# Mutating a minibinder against a Streptomyces DUF6415 protein

The starting design is a helical minibinder of 91 residues, set against a DUF6415 family natural product biosynthesis protein from Streptomyces.

Target: MNGTSLETQGLPLAPVTVRAAAAWFIAQPTLPRHGTVKGFEADFRKVLDALIPRAEELAAALPTDDVTAKVALAGVRKARQRLDEPEAAGLHGEVERVKQIARSVIAMCNHYDSLSGVRTCLLCDKPIEDSDAWEHYQQAGLTGGPAQPGRVHVACARTVRRP

Starting binder: MSVKEIFRRFSEKFGGFLSRKMQNKMRKVFRIARGIARSDDDDDDDDDDEIDERVEEILRRFIREFLRAKYGADFDDDDEAVETMFDSVIR

Computed backbone of the complex, before any changes:
């Protein structure tokens, strides 16, 4: 199978790989070596430099009062703040600074998915990709109003139906 | 505006983005907020446009948890996104 790309959306890495790297870095219980921290920072910066303008383009195409667009642009401003933070004096401070950048990587990936119309499985909270089998999932409204439709992976729906 | 109407609006606008876990949390939050509104009733000759500030705080905390779940831990410190979503429900 050719045509699969780690850089499908212009990112240096595939979105799944980028999220995994950021999540891994955030979750580390011990401090990585300084050179490792700098390597992750460089990768996260490249991702944000590519992703922020694309998120802004998508948000600009939506109505000015669109909540999803406004929330994404708030995320852009936070990411830019983090990218502008000066280097800390020691390794612990540098790790914390880069963890914040990593959090913005994850957030911007999620904003981009929402702006692109990617739906999330209501059972596992993961994206429903174009190639995934999915089915409609009907939920009752909180206050007795109309049920709000959603989507779930077929595999996740089978899991809930089995003992 | 009543607590029931606030949560009806939230469910209408954002219900399709709520996972099963977040829906369960929203139900708990709704019960707490409704209990607060009933326990502190003043005279009813006021306009019913003002919302109890404790209910507003509970809604903001729920919105923060929702944004954290949907977009990542990034929103623990981002009041702008919380206020954007809060305003979309209240107004």
């Amino acid at each position: 199978m050719n045509g699969t790309s780690l850089e499908t959306q212009g990112l240096p890495l595939a979105p799944v790989t980028v999220r995994a790297a950021a999540a891994w870095f955030i979750a580390q219980p011990t401090l990585p070596r300084h050179g490792t921290v700098k390597g992750f920072e460089a990768d996260f910066r490249k991702v944000l430099d590519a992703l922020i303008p694309r998120a802004e383009e998508l948000a600009a195409a939506l109505p000015t009062d669109d909540v999803t667009a406004k929330v994404a642009l708030a995320g852009v401003r936070k990411a830019r703040q983090r990218l502008d933070e000066p280097e800390a004096a020691g390794l612990h401070g540098e790790v914390e600074r880069v963890k914040q950048i990593a959090r913005s990587v994850i957030a911007m990936c999620n904003h981009y998915d929402s702006l692109s119309g990617v739906r999330t499985c209501l059972l596992c909270d993961k994206p429903i990709e174009d190639s995934d089998a999915w089915e409609h999932y009907q939920q009752a409204g909180l206050t007795g109003g109309p049920a709000q439709p959603g989507r779930v992976h077929v595999a996740c729906a089978r899991t809930v139906r089995r003992p | 505006m009543s607590v029931k109407e606030i949560f009806r609006r939230f469910s209408e606008k954002f219900g399709g983005f709520l996972s099963r876990k977040m829906q369960n949390k929203m139900r708990k939050v709704f019960r707490i907020a409704r209990g607060i509104a009933r326990s502190d009733d003043d005279d009813d000759d006021d306009d019913d446009d003002e919302i109890d500030e404790r209910v507003e705080e509970i809604l903001r905390r729920f919105i923060r948890e929702f944004l954290r779940a949907k977009y990542g831990a990034d929103f623990d410190d981002d009041d702008e996104a919380v206020e954007t979503m809060f305003d979309s429900v209240i107004r």

The binder's first two helices gather around a target loop, with F7, M26, R27 and F30 all meeting the target's L142. Further along the binder, Y71, D74 and E80 lie against a helical face of the target that carries several basic side chains. All structures and outcomes here are computed predictions that no experiment has checked.

## E80R

E80R is expected to hurt badly. The binder's E80 rests against target A74 and forms a salt bridge with R77. Arginine turns that attraction into likely repulsion, and the binder no longer has a reliable placement.

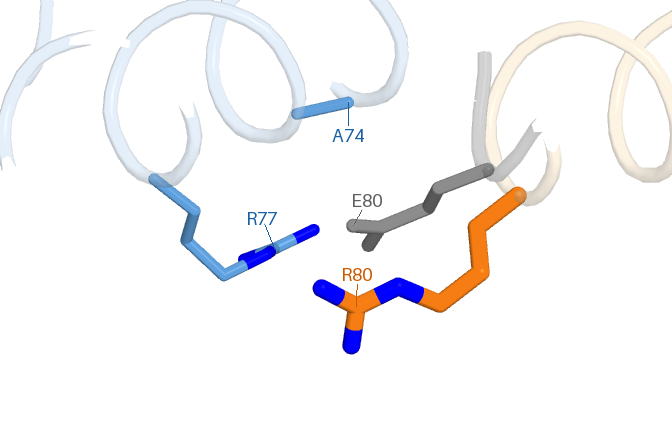
E80R overlaid on the earlier pose near A74 and R77, with the old side chain gray, the new one orange and target residues blue. The close-ups each come from a single predicted structure, whose polar contacts are dashed; the text follows the consensus of the predictions, so the two can differ.

## D74W and D78L

This pair is also expected to hurt a great deal. Binder D74 pairs with target R82 and touches R103 and A107, while D78 has no consistent partner. Replacing both acids with hydrophobic residues leaves the pose uncertain. Losing the salt bridge is a plausible cause, though this design cannot separate the mutations.

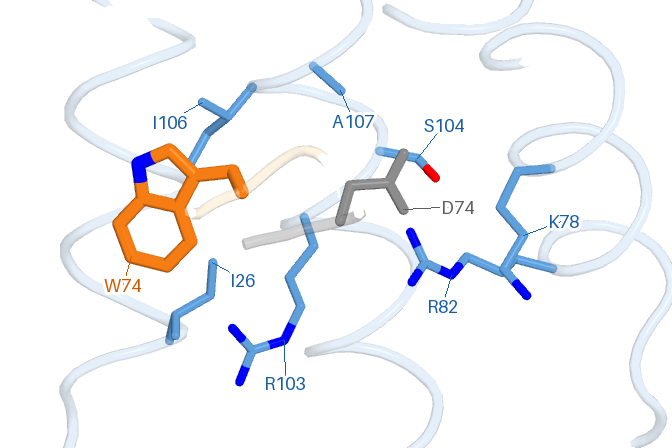
D74W among target K78, R82, R103 and A107.

## F14Y and Y71A

A large loss is expected from F14Y with Y71A. Binder F14 contacts target V67, and Y71 lies across V71, N110 and H111, with a backbone hydrogen bond to N110. Alanine removes that ring while position 14 gains a hydroxyl, and either could contribute to the unsettled pose.

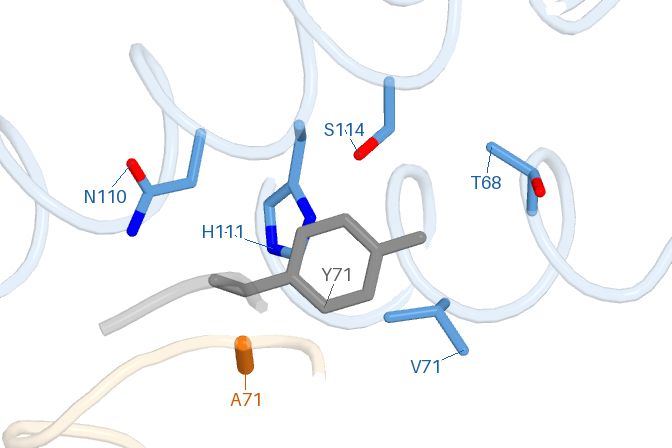
Y71A beside target V71, N110 and H111.

## F7I

F7I is expected to make little difference. The binder's phenylalanine sits against target L142, whereas isoleucine only grazes T143. Elsewhere, binder D74 gains a salt bridge with target K78. The ring seems dispensable, but the starting design remains the running best.

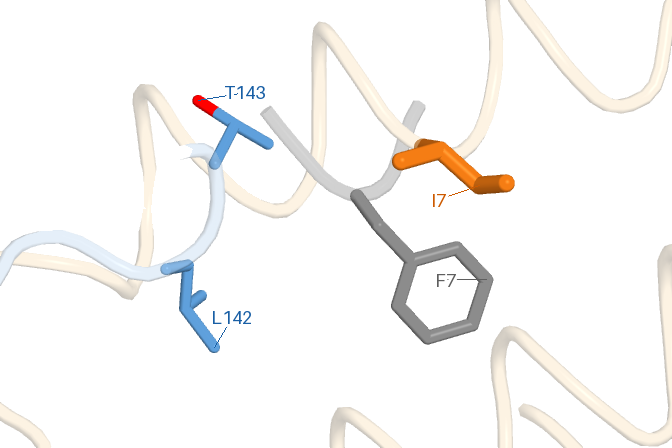
F7I near target L142 and T143.

## M26Q and R27I

Together, M26Q and R27I are expected to hurt. Both original residues, in the binder's second helix, touch target L142, and the mutant cannot be placed with confidence. A polar glutamine may cover leucine less well than methionine does, but its effect is not isolated.

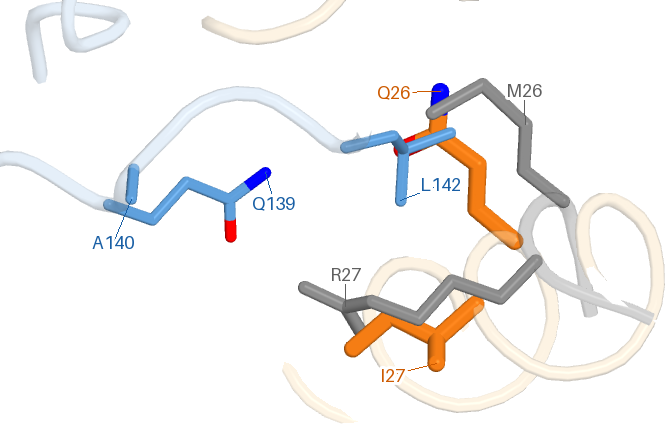
M26Q and R27I near target Q139, A140 and L142.

## D74N

D74N is expected to hurt, and the pose becomes unreliable. Asparagine keeps roughly the shape of the binder's aspartate but cannot form its salt bridge with target R82. That points to the negative charge as what matters here.

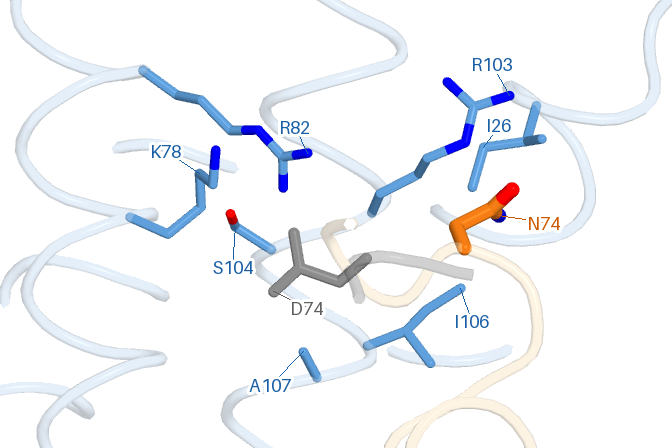
D74N overlaid on the earlier pose, near target K78, R82 and R103.

## D74Y

Expect D74Y to hurt severely. Again the binder has no dependable pose. Tyrosine removes the charge and adds a ring where the small acid met target R82, R103 and A107, so crowding may explain why it fares worse than asparagine.

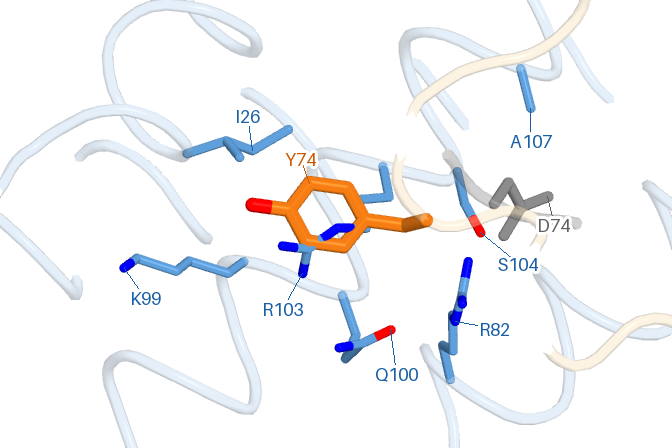
D74Y overlaid on the earlier pose, near target R82, R103 and A107.

## R27W

No real change is expected from R27W. Tryptophan keeps the arginine's contact with target L142 and extends to G141, while binder R8 now reaches target T143. The extra contact brings no clear benefit, so the mutation is not kept.

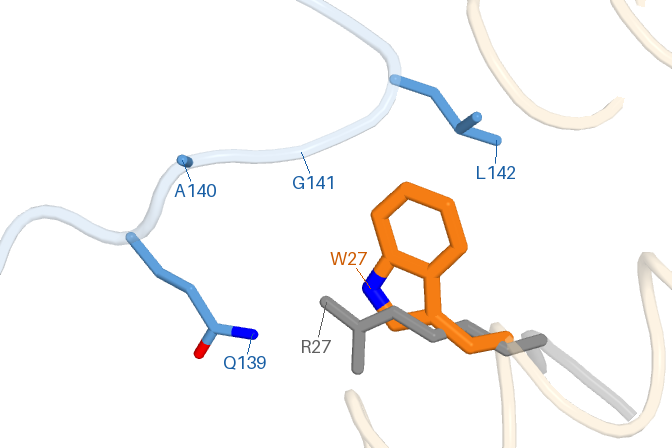
R27W beside target G141 and L142.

## S11E

S11E is expected to help and becomes the running best. Serine, in the binder's first helix, only brushes target L142 and Q148. The longer glutamate lies against G141 and L142 and hydrogen bonds to the L142 backbone, which probably steadies the loop. Binder D74 also picks up a salt bridge with target K78.

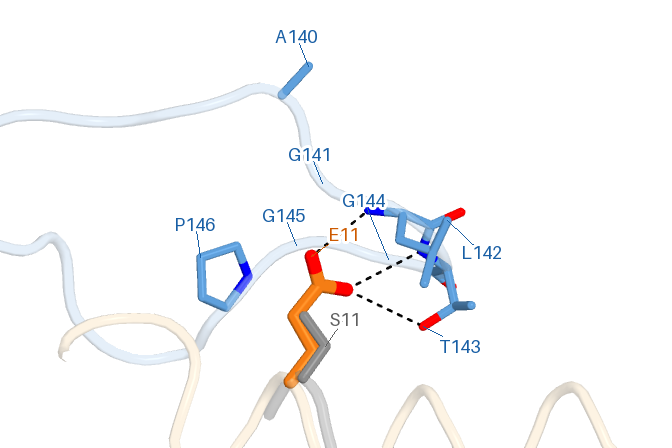
S11E against the target loop at G141, L142 and T143.

## R20I and R27N

This combination is expected to be neutral and is not carried forward. Binder I20 keeps the arginine's backbone hydrogen bond to target L122 and its contact with L123, and adds Y137. Binder N27 still touches target L142 but loses the hydrogen bond R27 makes to the A140 backbone in the running best. Binder S19 also leaves target L122, so gains and losses may cancel.

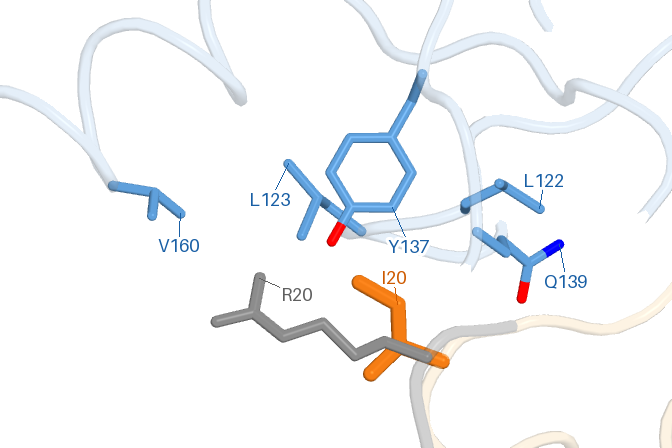
R20I near target L122, L123 and Y137.

## E11V

Changing E11 to valine is expected to hurt. Valine still touches target L142, but it loses G141 and its side chain cannot hydrogen bond. Although binder Q23 gains contact with L142, binder K4, F7 and F30 lose their hold on the loop. The glutamate may help position its neighbors.

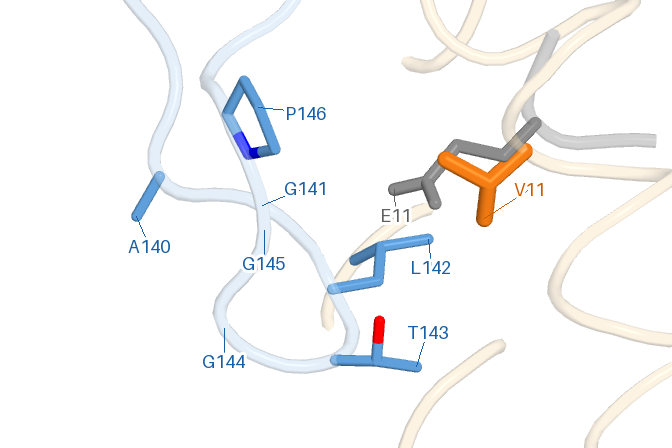
E11V beside target G141, L142 and T143.

## Y71L

Y71L is expected to hurt heavily. In the running best, the binder's tyrosine spans target V71, N110, H111 and S114, and with leucine the placement becomes doubtful. Given the earlier design containing Y71A, this patch probably needs tyrosine's broad ring or its hydroxyl.

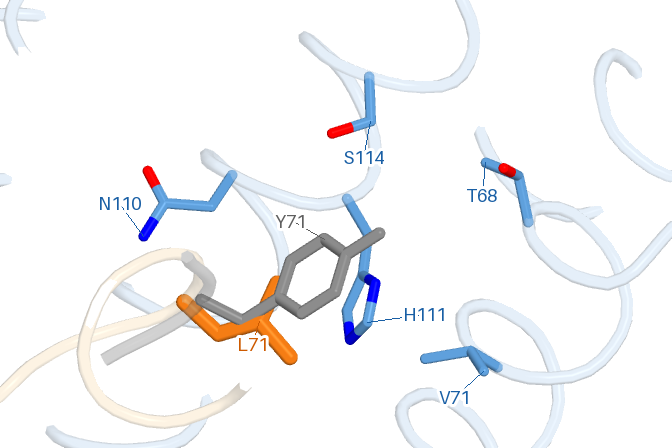
Y71L near target V71, N110, H111 and S114.

## F30L

The expected effect of F30L is negligible, so F30 stays. Leucine only skims target L142 and T143, and binder K4 and F7 lose their loop contacts. Binder Q23 may compensate by touching L142 and hydrogen bonding to the target's A140 backbone.

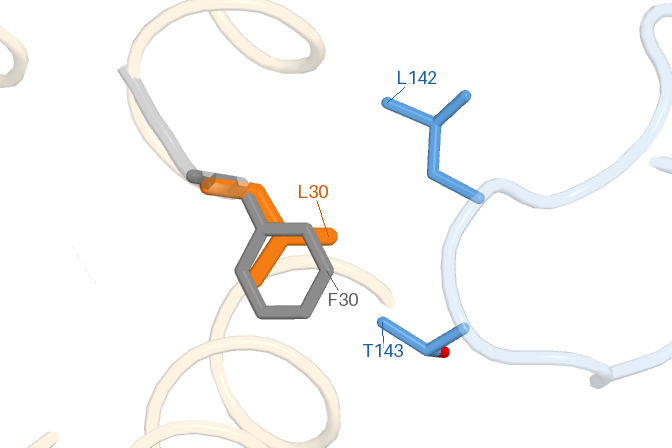
F30L near target L142 and T143.

## E11K and E80Q

E11K with E80Q is expected to hurt sharply. Lysine cannot accept the hydrogen bond that binder E11 takes from the target's L142 backbone, and glutamine cannot replace the salt bridge from binder E80 to target R77. No convincing pose remains, and either loss could be responsible.

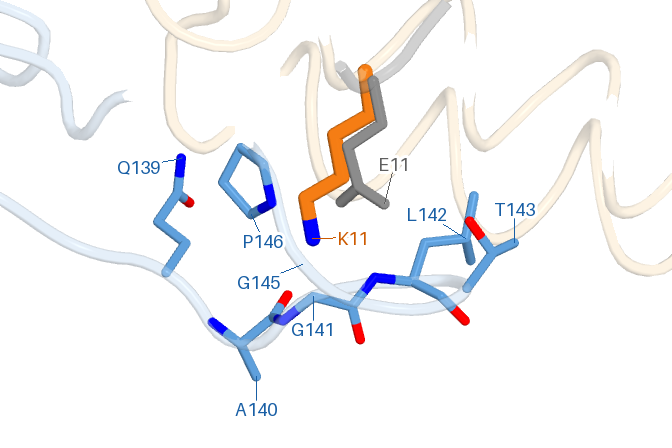
E11K overlaid on the earlier pose, beside target G141 and L142.

## E12D

E12D should leave things much as they are. The binder's E12 has no lasting target contact, and aspartate only brushes target Q148. A conservative swap at the fringe has little to act on, and it is not kept.

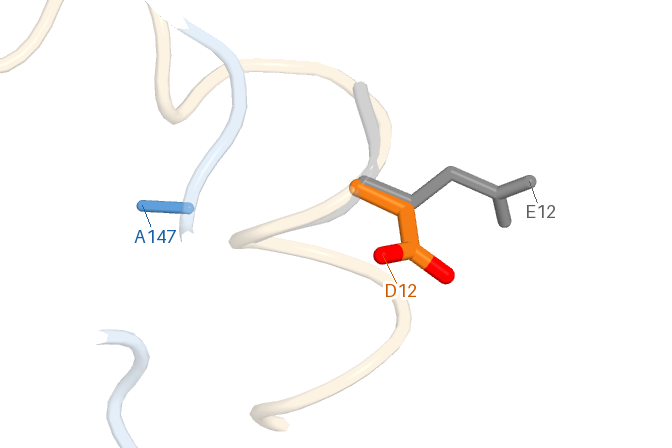
E12D near target A147.

## F17E and R20V

These mutations are expected to help, and both enter the running best. Binder F17 touches target R119, whereas E17 only grazes L122. Binder V20 retains the backbone hydrogen bond to target L122 and the contact with L123, and adds Y137. Valine plausibly suits that hydrophobic patch, but isoleucine made the same contacts in a neutral design, so the contacts do not settle which mutation helps.

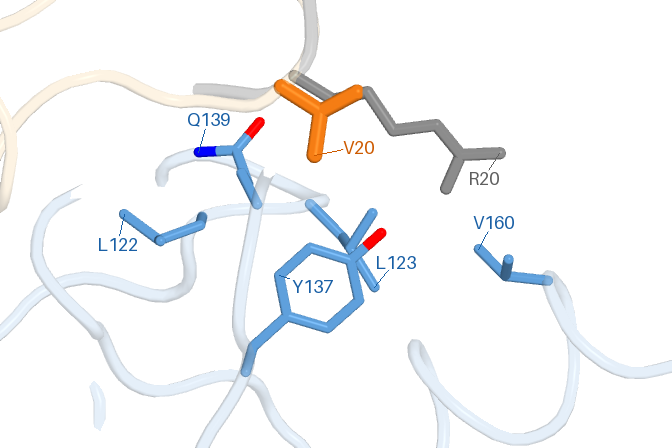
R20V against target L122, L123 and Y137.

## A73D

A73D is expected to help and joins the running best. Alanine in this binder loop has no stable target contact. Aspartate forms salt bridges with target K78 and R82 and rests against A107. Another acid next to binder D74 likely complements the basic patch more fully.

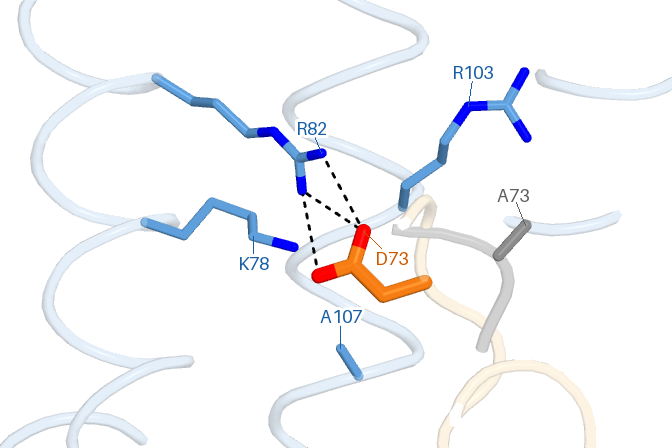
A73D near target K78, R82, R103 and A107, with the old binder overlaid on the new pose.

## E11Y and S88D

E11Y with S88D is expected to hurt. Binder E11 now touches target G141 and A147 and still hydrogen bonds to the L142 backbone. Tyrosine keeps the G141 and A147 contacts but bonds to the Q148 backbone instead, while binder D88 sits closer to the hydrophobic target V67 than serine did. Elsewhere, binder D73 gains a backbone hydrogen bond to target R103 and binder L18 loses one to target Q139. Either the shifted bonding or the charge beside valine could explain the decline.

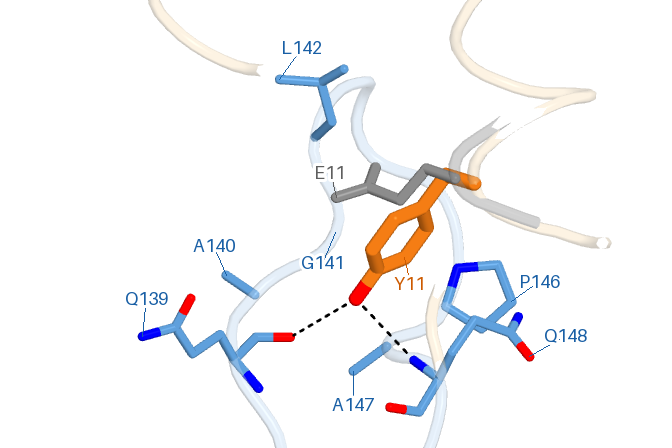
E11Y near target G141, L142, A147 and Q148.

## What this target wants from a binder

The best design overall carries S11E, F17E, R20V and A73D. It is predicted to be far better than the start, with a confidently modelled interface.

Final binder: MSVKEIFRRFEEKFGGELSVKMQNKMRKVFRIARGIARSDDDDDDDDDDEIDERVEEILRRFIREFLRAKYGDDFDDDDEAVETMFDSVIR

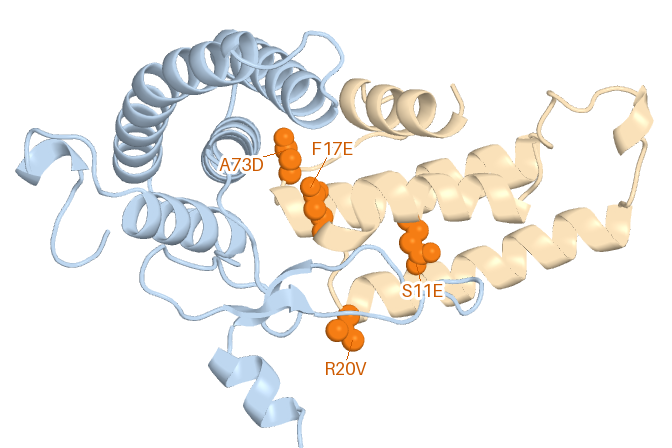
The final complex, with the target pale blue, the binder pale orange and the mutated side chains as orange spheres.

The predictions favor acids facing the target's basic helices. In the final design, binder D73 pairs with target K78 and R82, D74 with R103, D79 with K78, and E80 with R77. On the neighboring patch, they favor tyrosine at binder position 71, covering target V71, N110 and H111.

Along the target's loops, they favor glutamate at binder position 11, where it can hydrogen bond to the L142 backbone. Valine at 20 against target L123 and Y137 is favored in combination with E17. Binder F7, M26, R27 and F30 surround target L142, though positions 7, 27 and 30 each tolerate the single substitution tested.

The changes to avoid, by these predictions, are neutral or bulky residues at binder position 74, a positive charge at 80, a smaller aliphatic residue at 71, and replacements at 11 that give up the hydrogen bond to target L142.